# Designing a minibinder against a SnoaL-like protein

The surface covered by the binder was a stretch of β-sheet, with neighboring loops and short helices, on a SnoaL-like domain-containing protein from Actinomycetota. It mixed hydrophobic side chains with charged and polar ones.

Target sequence: MASQNIEAIRACYAGFRDRDVEGILSGMHPDVEWVHPDGMAKYGLGGTKLGHAGIKEFLAHVPTVLGGMKLSPQEFIEQGDRVIVLGTREVTSRTGTTATLNFVHSWTMRDGRATRMEDIFDTVAFHELIES

The starting 75-residue minibinder faced this surface with two helices: MSEEEKEKIIEQLDRAIYRLLEISRKRNGDFPFYGGPYVFEIGGKEYVVPDSFKNSDIIKLIVALARKIKEVLES

Modelled complex:
Amino acid sequence: MASQNIEAIRACYAGFRDRDVEGILSGMHPDVEWVHPDGMAKYGLGGTKLGHAGIKEFLAHVPTVLGGMKLSPQEFIEQGDRVIVLGTREVTSRTGTTATLNFVHSWTMRDGRATRMEDIFDTVAFHELIES
Amino acid sequence: MSEEEKEKIIEQLDRAIYRLLEISRKRNGDFPFYGGPYVFEIGGKEYVVPDSFKNSDIIKLIVALARKIKEVLES
């Protein structure tokens, strides 16, 4: 049986798959930090977004930048309150170009909900796809 | 490896991952990230992340260290 933390994180990924915002938020503390690389700031998608409202704003902004994204989390590595998730994602530009790119998510958990999620990836590759 | 040694190795790996996550986030941002090479130690062995590492190299290192935590936990 998977840990409470891994079950909560998998539910968040199921929410992403199903475009279910409330499902995504169900695994997040109200004070969650939703963090993306600084190199994404020029697309309005970088830095730290705060709380459920910050996540909602981020998710609503994504379609202005991308045509699509499908996450495939593959490995879950839990140590204490941290879960590192390794995987790939199929990312589609607004012009229809698709690439498979690696991601790392670092989840910090408290009482079975996330206080921080960091999305870490090669922003150069992502930038090239966005502008293809 | 003793349980005490495993715990120490895991703490060192986690600390290195934490720092590398921060470096990775900032190196590709709109803000300059100033610093010299990052040096860390795992099990008495020293590792150096030079300033010349691309963010893709740092991410590969994070992945390797995370997988090493899994190996130690399963050993």

All structures and binding outcomes here came from computation, not from experiments. In each round, a script made substitutions in the best binder so far, called the template, and only a variant predicted to be better replaced it.

## Round 1

p.Arg25Tyr was expected to weaken binding greatly. In helix 1, Arg25 had made a backbone hydrogen bond with target Asp38, despite lying near the like-charged target Arg116. With tyrosine, no reliable binding arrangement emerged. The rigid ring may have fitted poorly where a flexible chain had sat.

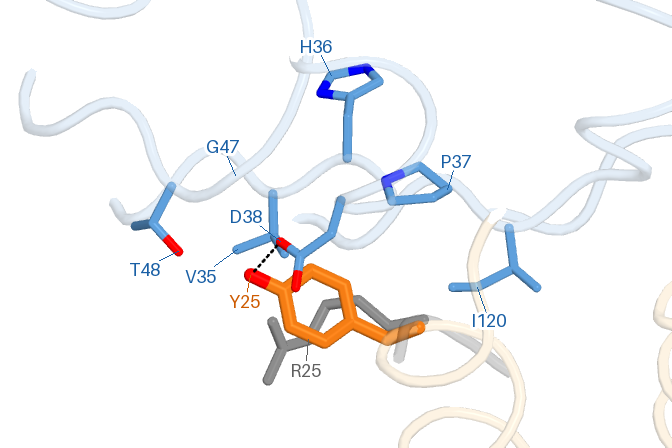
p.Arg25Tyr near target Pro37, Asp38 and Ile120, with the old side chain gray, the new one orange and target residues blue. In every panel, a dashed line is a polar contact in that particular model; the discussion ignores those that don't recur across predictions.

## Round 2

With p.Ser56Asp, the template was predicted to remain the better binder. Ser56 in helix 2 had only grazed target Asp122. Aspartate put two negative charges close together, and repulsion probably outweighed a new salt bridge between binder Lys70 and target Glu75.

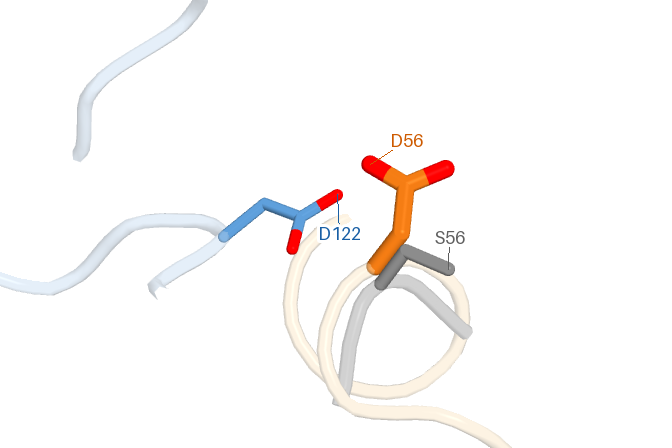
p.Ser56Asp beside target Asp122.

## Round 3

The variant with p.Glu3Lys, p.Asp14Ala and p.Asp30Lys seemed, in the prediction, to bind far less strongly than the template. Asp14 in helix 1 had formed a salt bridge with target Arg82, whereas Glu3 and the loop residue Asp30 had no lasting contacts. The variant could not be docked convincingly, and no single substitution could be blamed.

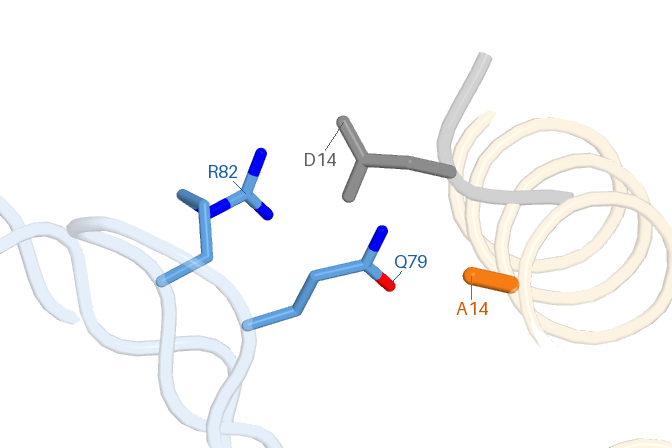
p.Asp14Ala near target Gln79 and Arg82.

## Round 4

p.Lys26Pro on the target: a large predicted impairment. Both residues only brushed target Asp38, but binder Asn55 lost its hydrogen bond to the backbone of target Phe121. Proline lacks a backbone NH and may have distorted helix 1.

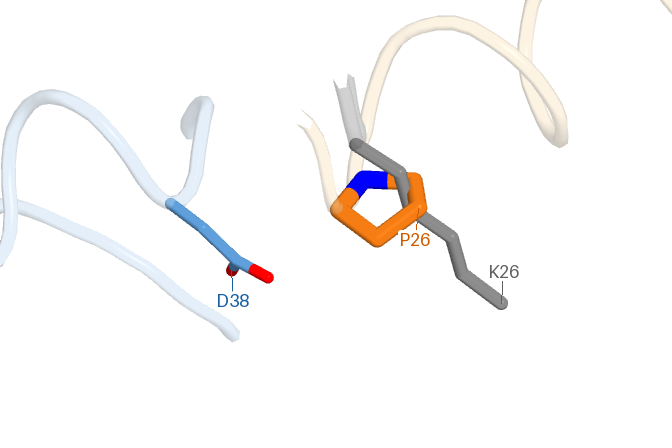
p.Lys26Pro near target Asp38.

## Round 5

For p.Phe31Ile, the computed verdict was neutral. Neither side chain at this loop position held a contact with the target. Binder Asn55 again lost its bond to target Phe121, so that loss alone seemed unlikely to explain round 4.

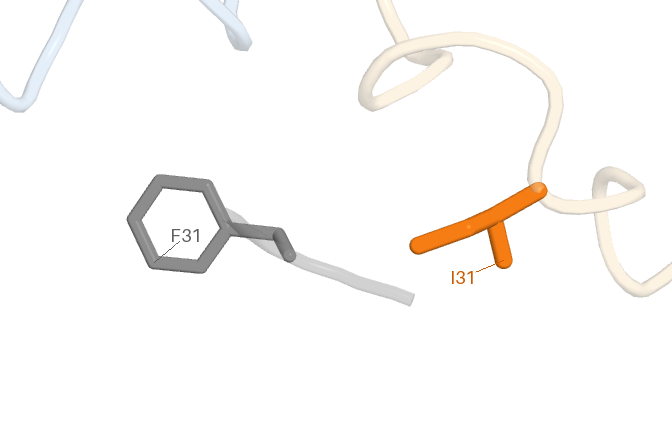
p.Phe31Ile, with the old binder overlaid on the new pose and no target residue close enough to draw.

## Round 6

p.Phe31Lys was expected to improve binding, and became the template. Lysine made no steady contact either, so the benefit was presumably indirect. Binder Asn55 traded its bond to target Phe121 for one to Thr123 and settled against Asp122, while binder Tyr18 left target Arg82.

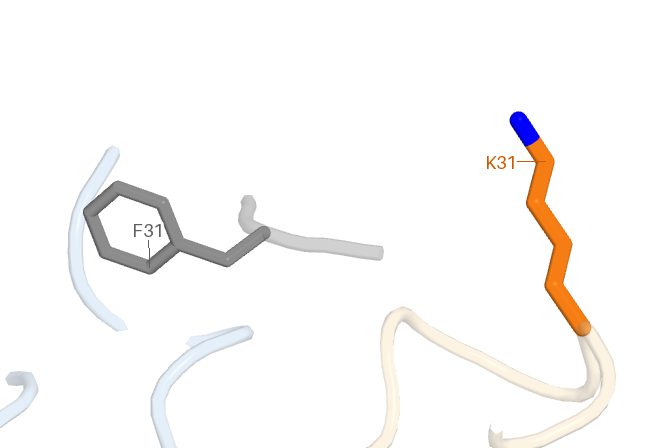
p.Phe31Lys, with the old binder overlaid on the new pose and no target residue close enough to draw.

## Round 7

With p.Ile59Lys, the template was predicted to stay far ahead. Ile59 in helix 2 had rested on target Phe121 and Asp122, and the variant found no dependable pose. Burying a charge in this largely hydrophobic spot was probably costly, even with an aspartate nearby.

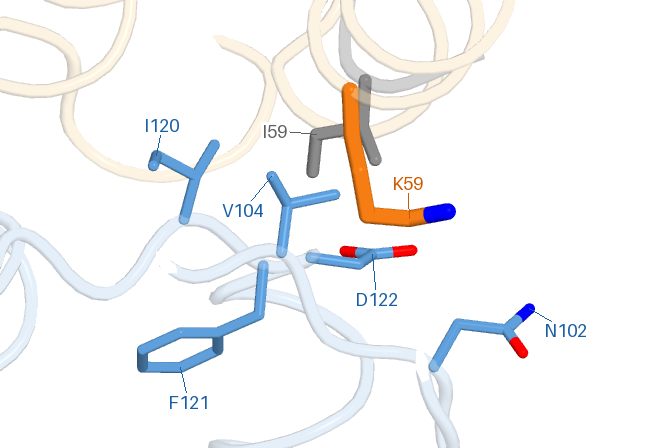
p.Ile59Lys among target Val104, Ile120, Phe121 and Asp122.

## Round 8

The p.Ala66Met variant appeared to bind much more weakly in the model. Ala66 in helix 2 had touched target Ile84, and methionine also reached Ile77. However, the binder shifted, separating its Ile10 from target Gln79 and its Asn55 from target Asp122 and Thr123. Despite new contacts elsewhere, the longer side chain apparently acted as a wedge.

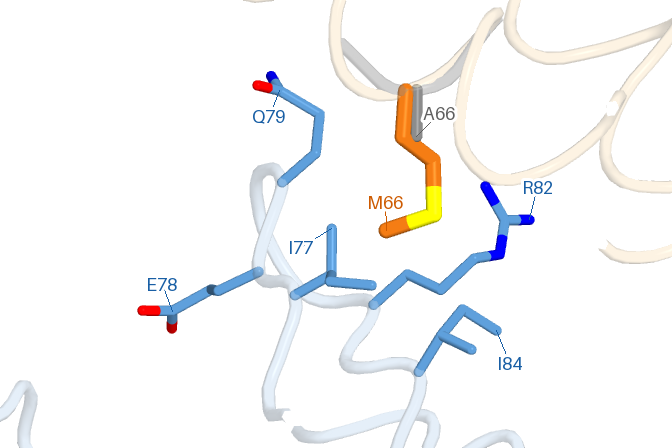
p.Ala66Met near target Ile77 and Ile84, with the old binder overlaid on the new pose.

## Round 9

p.Arg25Phe, p.Asp30Glu and p.Lys70Ser together: a severe predicted impairment. In this template, Arg25 also touched target Val35 and formed a salt bridge with Glu118. Asp30 lay near the like-charged target Asp122, and Lys70 leaned on target Ile77. No credible complex emerged. The ring at position 25 was a suspect, given round 1, but was not tested alone.

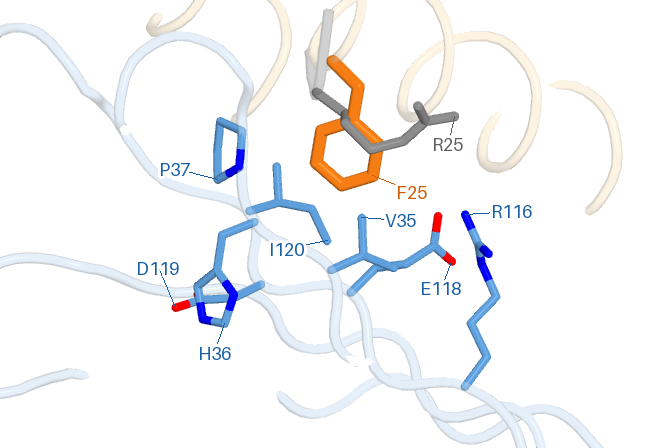
p.Arg25Phe near target Val35, Arg116 and Glu118.

## Round 10

For p.Val48Glu, the computed effect was negligible. This position in the binder's second strand stayed clear of the target with either residue, which probably explained its tolerance of charge. Binder Asn55 slipped off target Asp122 without evident cost.

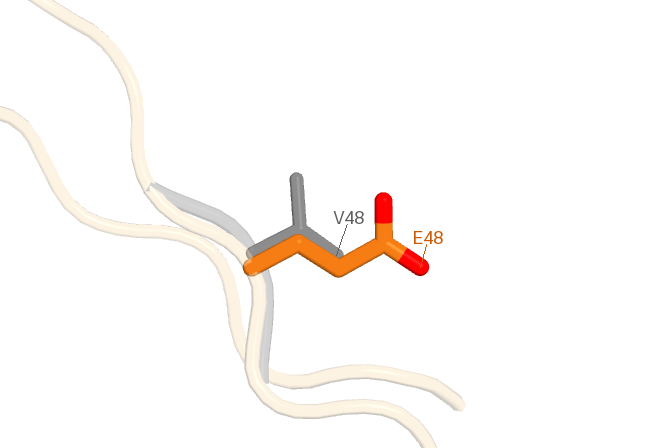
p.Val48Glu, with no target residue close enough to draw.

## Round 11

p.Val63Ile was expected to strengthen binding, and was carried forward. From helix 2, valine had touched target Leu86, and isoleucine extended to Asn102 and Val104 as well. Binder Ile62 and Ala66 gained contacts with the sheet, although Leu21, Arg25 and Arg67 lost some. One extra methyl group apparently filled available space.

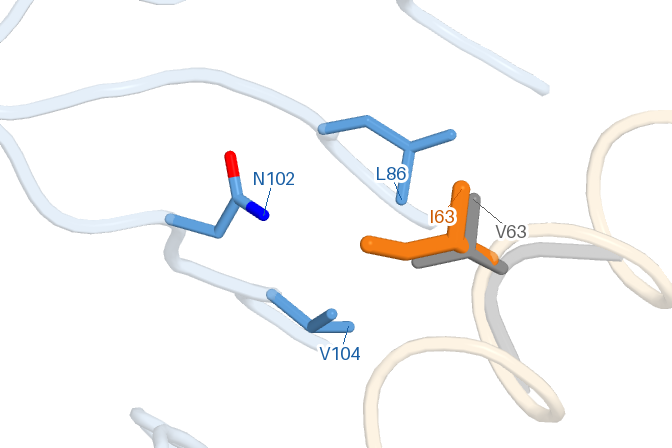
p.Val63Ile against target Leu86, Asn102 and Val104.

## Round 12

With p.Ile10Val, p.Leu21Ile and p.Ser56Arg, the template was predicted to be outperformed, so all three were kept. In helix 1, Val10 preserved the contact with target Gln79, while Ile21 retained target Ile120 and added Glu118. Arg56 only grazed target Asp122, though its charge was complementary. The credit could not be divided.

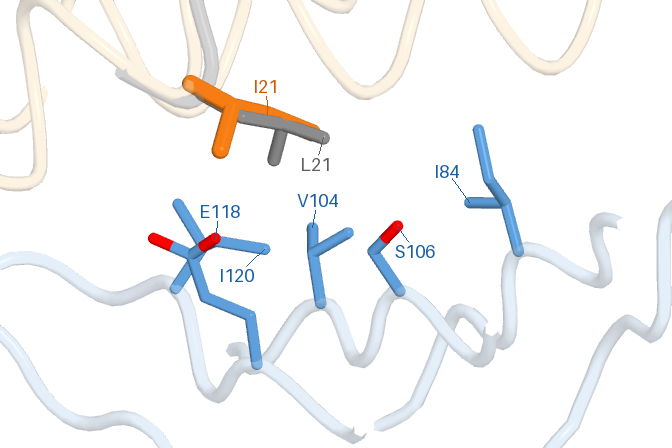
p.Leu21Ile near target Glu118 and Ile120.

## Round 13

The variant with p.Asp14Tyr, p.Asp30Tyr and p.Arg67Ala seemed, by computation, to bind far less strongly. Tyr14 exchanged the salt bridge to target Arg82 for contacts with Ile77, Glu78 and Gln79, and Tyr30 reached beyond target Val124 to His127. Ala67 in helix 2 gave up target Leu86 and the salt bridge to Glu75. The binder moved, breaking the backbone bond from its Arg25 to target Asp38. The new contacts apparently could not make up for these losses.

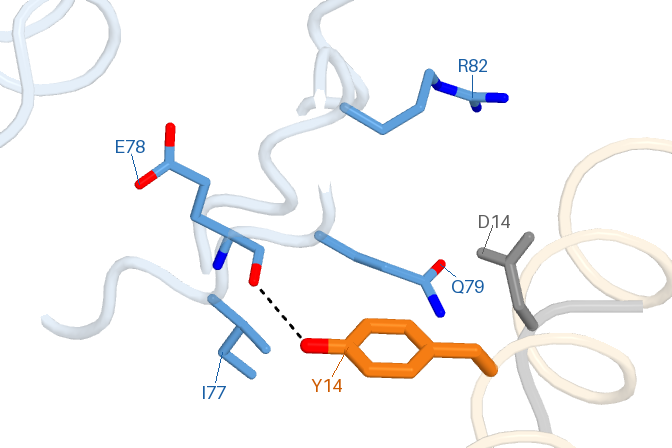
p.Asp14Tyr near target Ile77, Glu78, Gln79 and Arg82.

## Round 14

p.Tyr18Gln, p.Arg56Phe and p.Arg67Lys on the target: a predicted wash. Gln18 in helix 1 touched target Arg82 more firmly than tyrosine had, and Phe56 stayed marginal to target Asp122. Lys67 kept both the Leu86 contact and the Glu75 salt bridge, which binder Lys70 joined. Either long, positive side chain seemed to suit position 67.

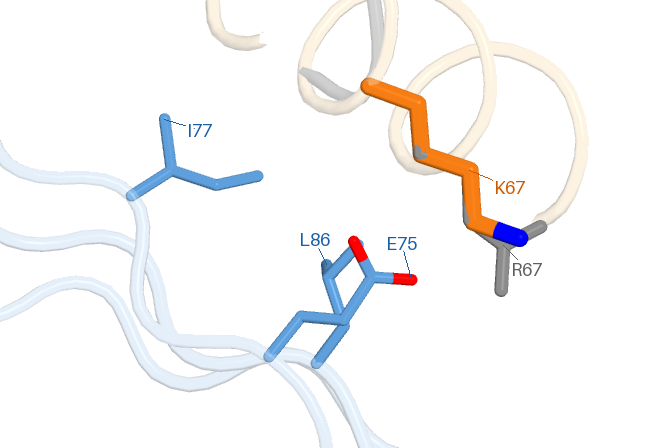
p.Arg67Lys near target Glu75, Ile77 and Leu86.

## Round 15

For p.Gly29Lys, the computed verdict was unfavorable. The loop glycine had skimmed target Val124, whereas lysine made no lasting contact. Binder Asn55, Ile62 and Ile63 lost target Asp122, Val104 and Asn102, respectively. The loop may have needed a backbone shape that glycine adopts more easily.

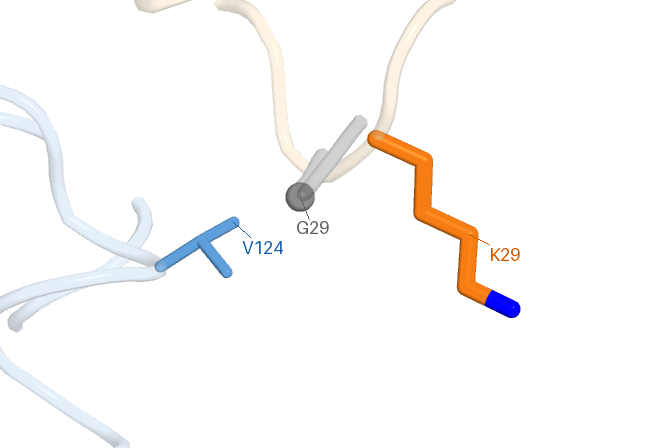
p.Gly29Lys near target Val124.

## Round 16

p.Asp14Ala, now alone, was expected to leave binding about as it was. The salt bridge to target Arg82 vanished and alanine only brushed Gln79, while binder Tyr18 gained a contact with target Ile84. The bridge thus seemed dispensable in this template, which cautioned against blaming it for round 3.

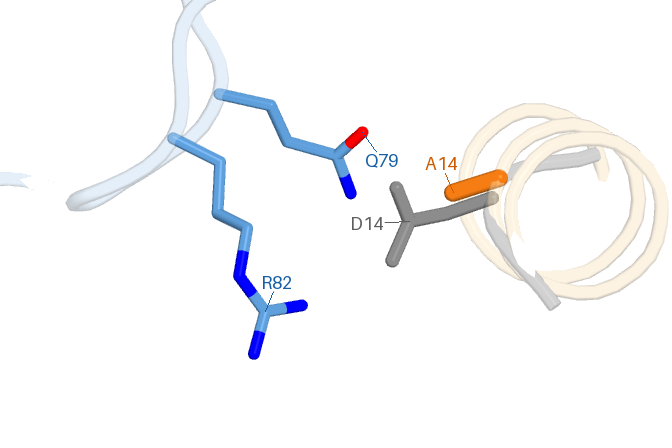
p.Asp14Ala near target Gln79 and Arg82.

## Round 17

With p.Ile21Phe, p.Ala66Val and p.Lys70Phe, the template was predicted to remain the better binder. Phe21 left target Glu118 but spread onto Ile84, Val104 and Ser106. Val66 added target Ile77 and Ile84 to Leu86, and Phe70 stayed on Ile77. Binder Val10 and Ile69 lost their original partners. Crowding was plausible, as in round 8, though its source was unresolved.

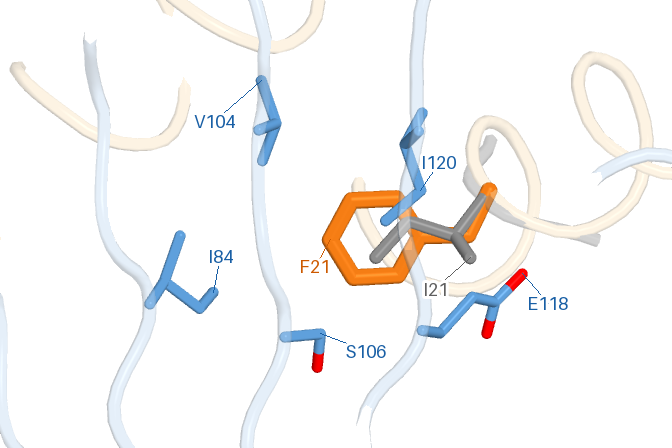
p.Ile21Phe among target Ile84, Val104, Ser106 and Ile120.

## Round 18

The variant with p.Arg56Met, p.Ile59Phe and p.Arg67Ile appeared much weaker in predicted binding. Met56 settled on target Asp122, and Ile67 kept Leu86 but lost the Glu75 salt bridge, although binder Lys70 formed one. Phe59 reached target Asn102, Phe103 and Val104, while binder Ile62 and Ile63 lost contacts there. The ring may have displaced its neighbors, but the substitutions were not separated.

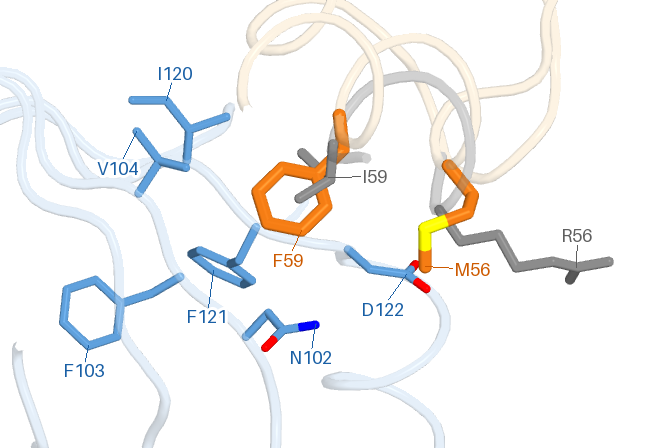
p.Ile59Phe and p.Arg56Met near target Asn102, Val104, Phe121 and Asp122.

## Round 19

p.Ser24Leu, p.Asn55Met and p.Ile69Leu on the target: a predicted draw. Leu24 in helix 1 firmed up a faint contact with target Ile120, Met55 extended from Asp122 to Thr123 and Val124, and Leu69 kept Ile77. Binder Ile59 lost target Phe121 and Asp122, so gains and losses may have cancelled.

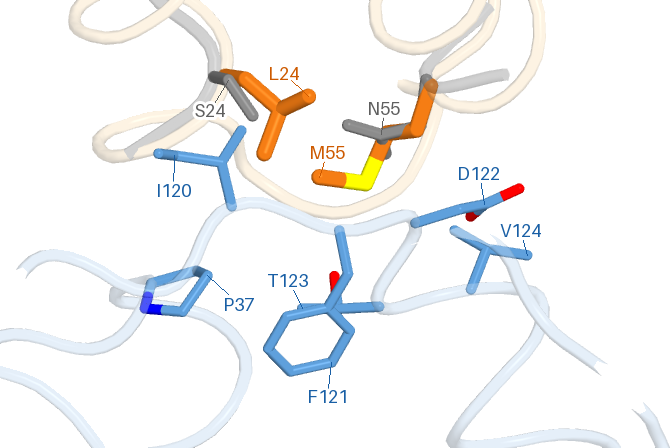
p.Asn55Met and p.Ser24Leu near target Ile120, Asp122, Thr123 and Val124.

## What the target wanted

The best design came from round 12 and carried p.Ile10Val, p.Leu21Ile, p.Phe31Lys, p.Ser56Arg and p.Val63Ile. It was predicted to bind far better than the starting design, with a confidently modelled interface.

Final sequence: MSEEEKEKIVEQLDRAIYRLIEISRKRNGDKPFYGGPYVFEIGGKEYVVPDSFKNRDIIKLIIALARKIKEVLES

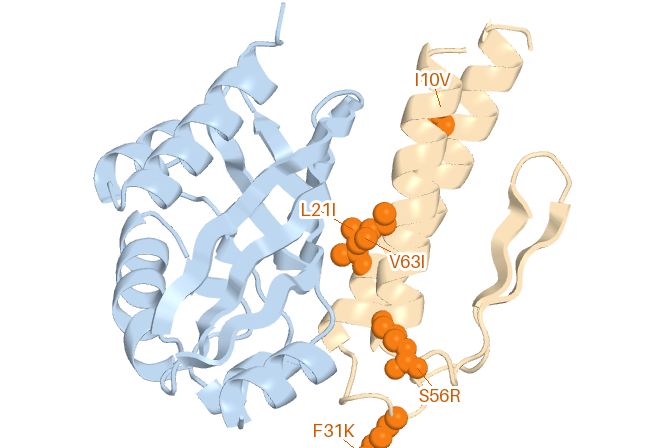
The final complex, with the target pale blue, the binder pale orange and side chains that differ from the start as orange spheres.

The predictions favored medium-sized aliphatic side chains at the center. Binder Ile21 and Ile59 met target Ile120, while Ile62 and Ile63 covered Val104, with Ile63 also reaching Leu86 and Asn102. Small Ala66 fitted against target Leu86, and Ile17 and Ile69 covered target Ile84 and Ile77.

At the edges, they favored long, positive side chains: Arg25 by target Asp38 and Glu118, and arginine or lysine at binder position 67 by target Glu75. Away from direct contact, glycine was preferred at 29 and lysine at 31.

They disfavored rings at binder position 25, proline at 26, aspartate at 56, lysine at 59 and methionine at 66. Less certainly, they also disfavored phenylalanine at 21 or 59. Added bulk often made new contacts while dislodging others, so the predictions rewarded a close fit that left neighboring contacts largely in place.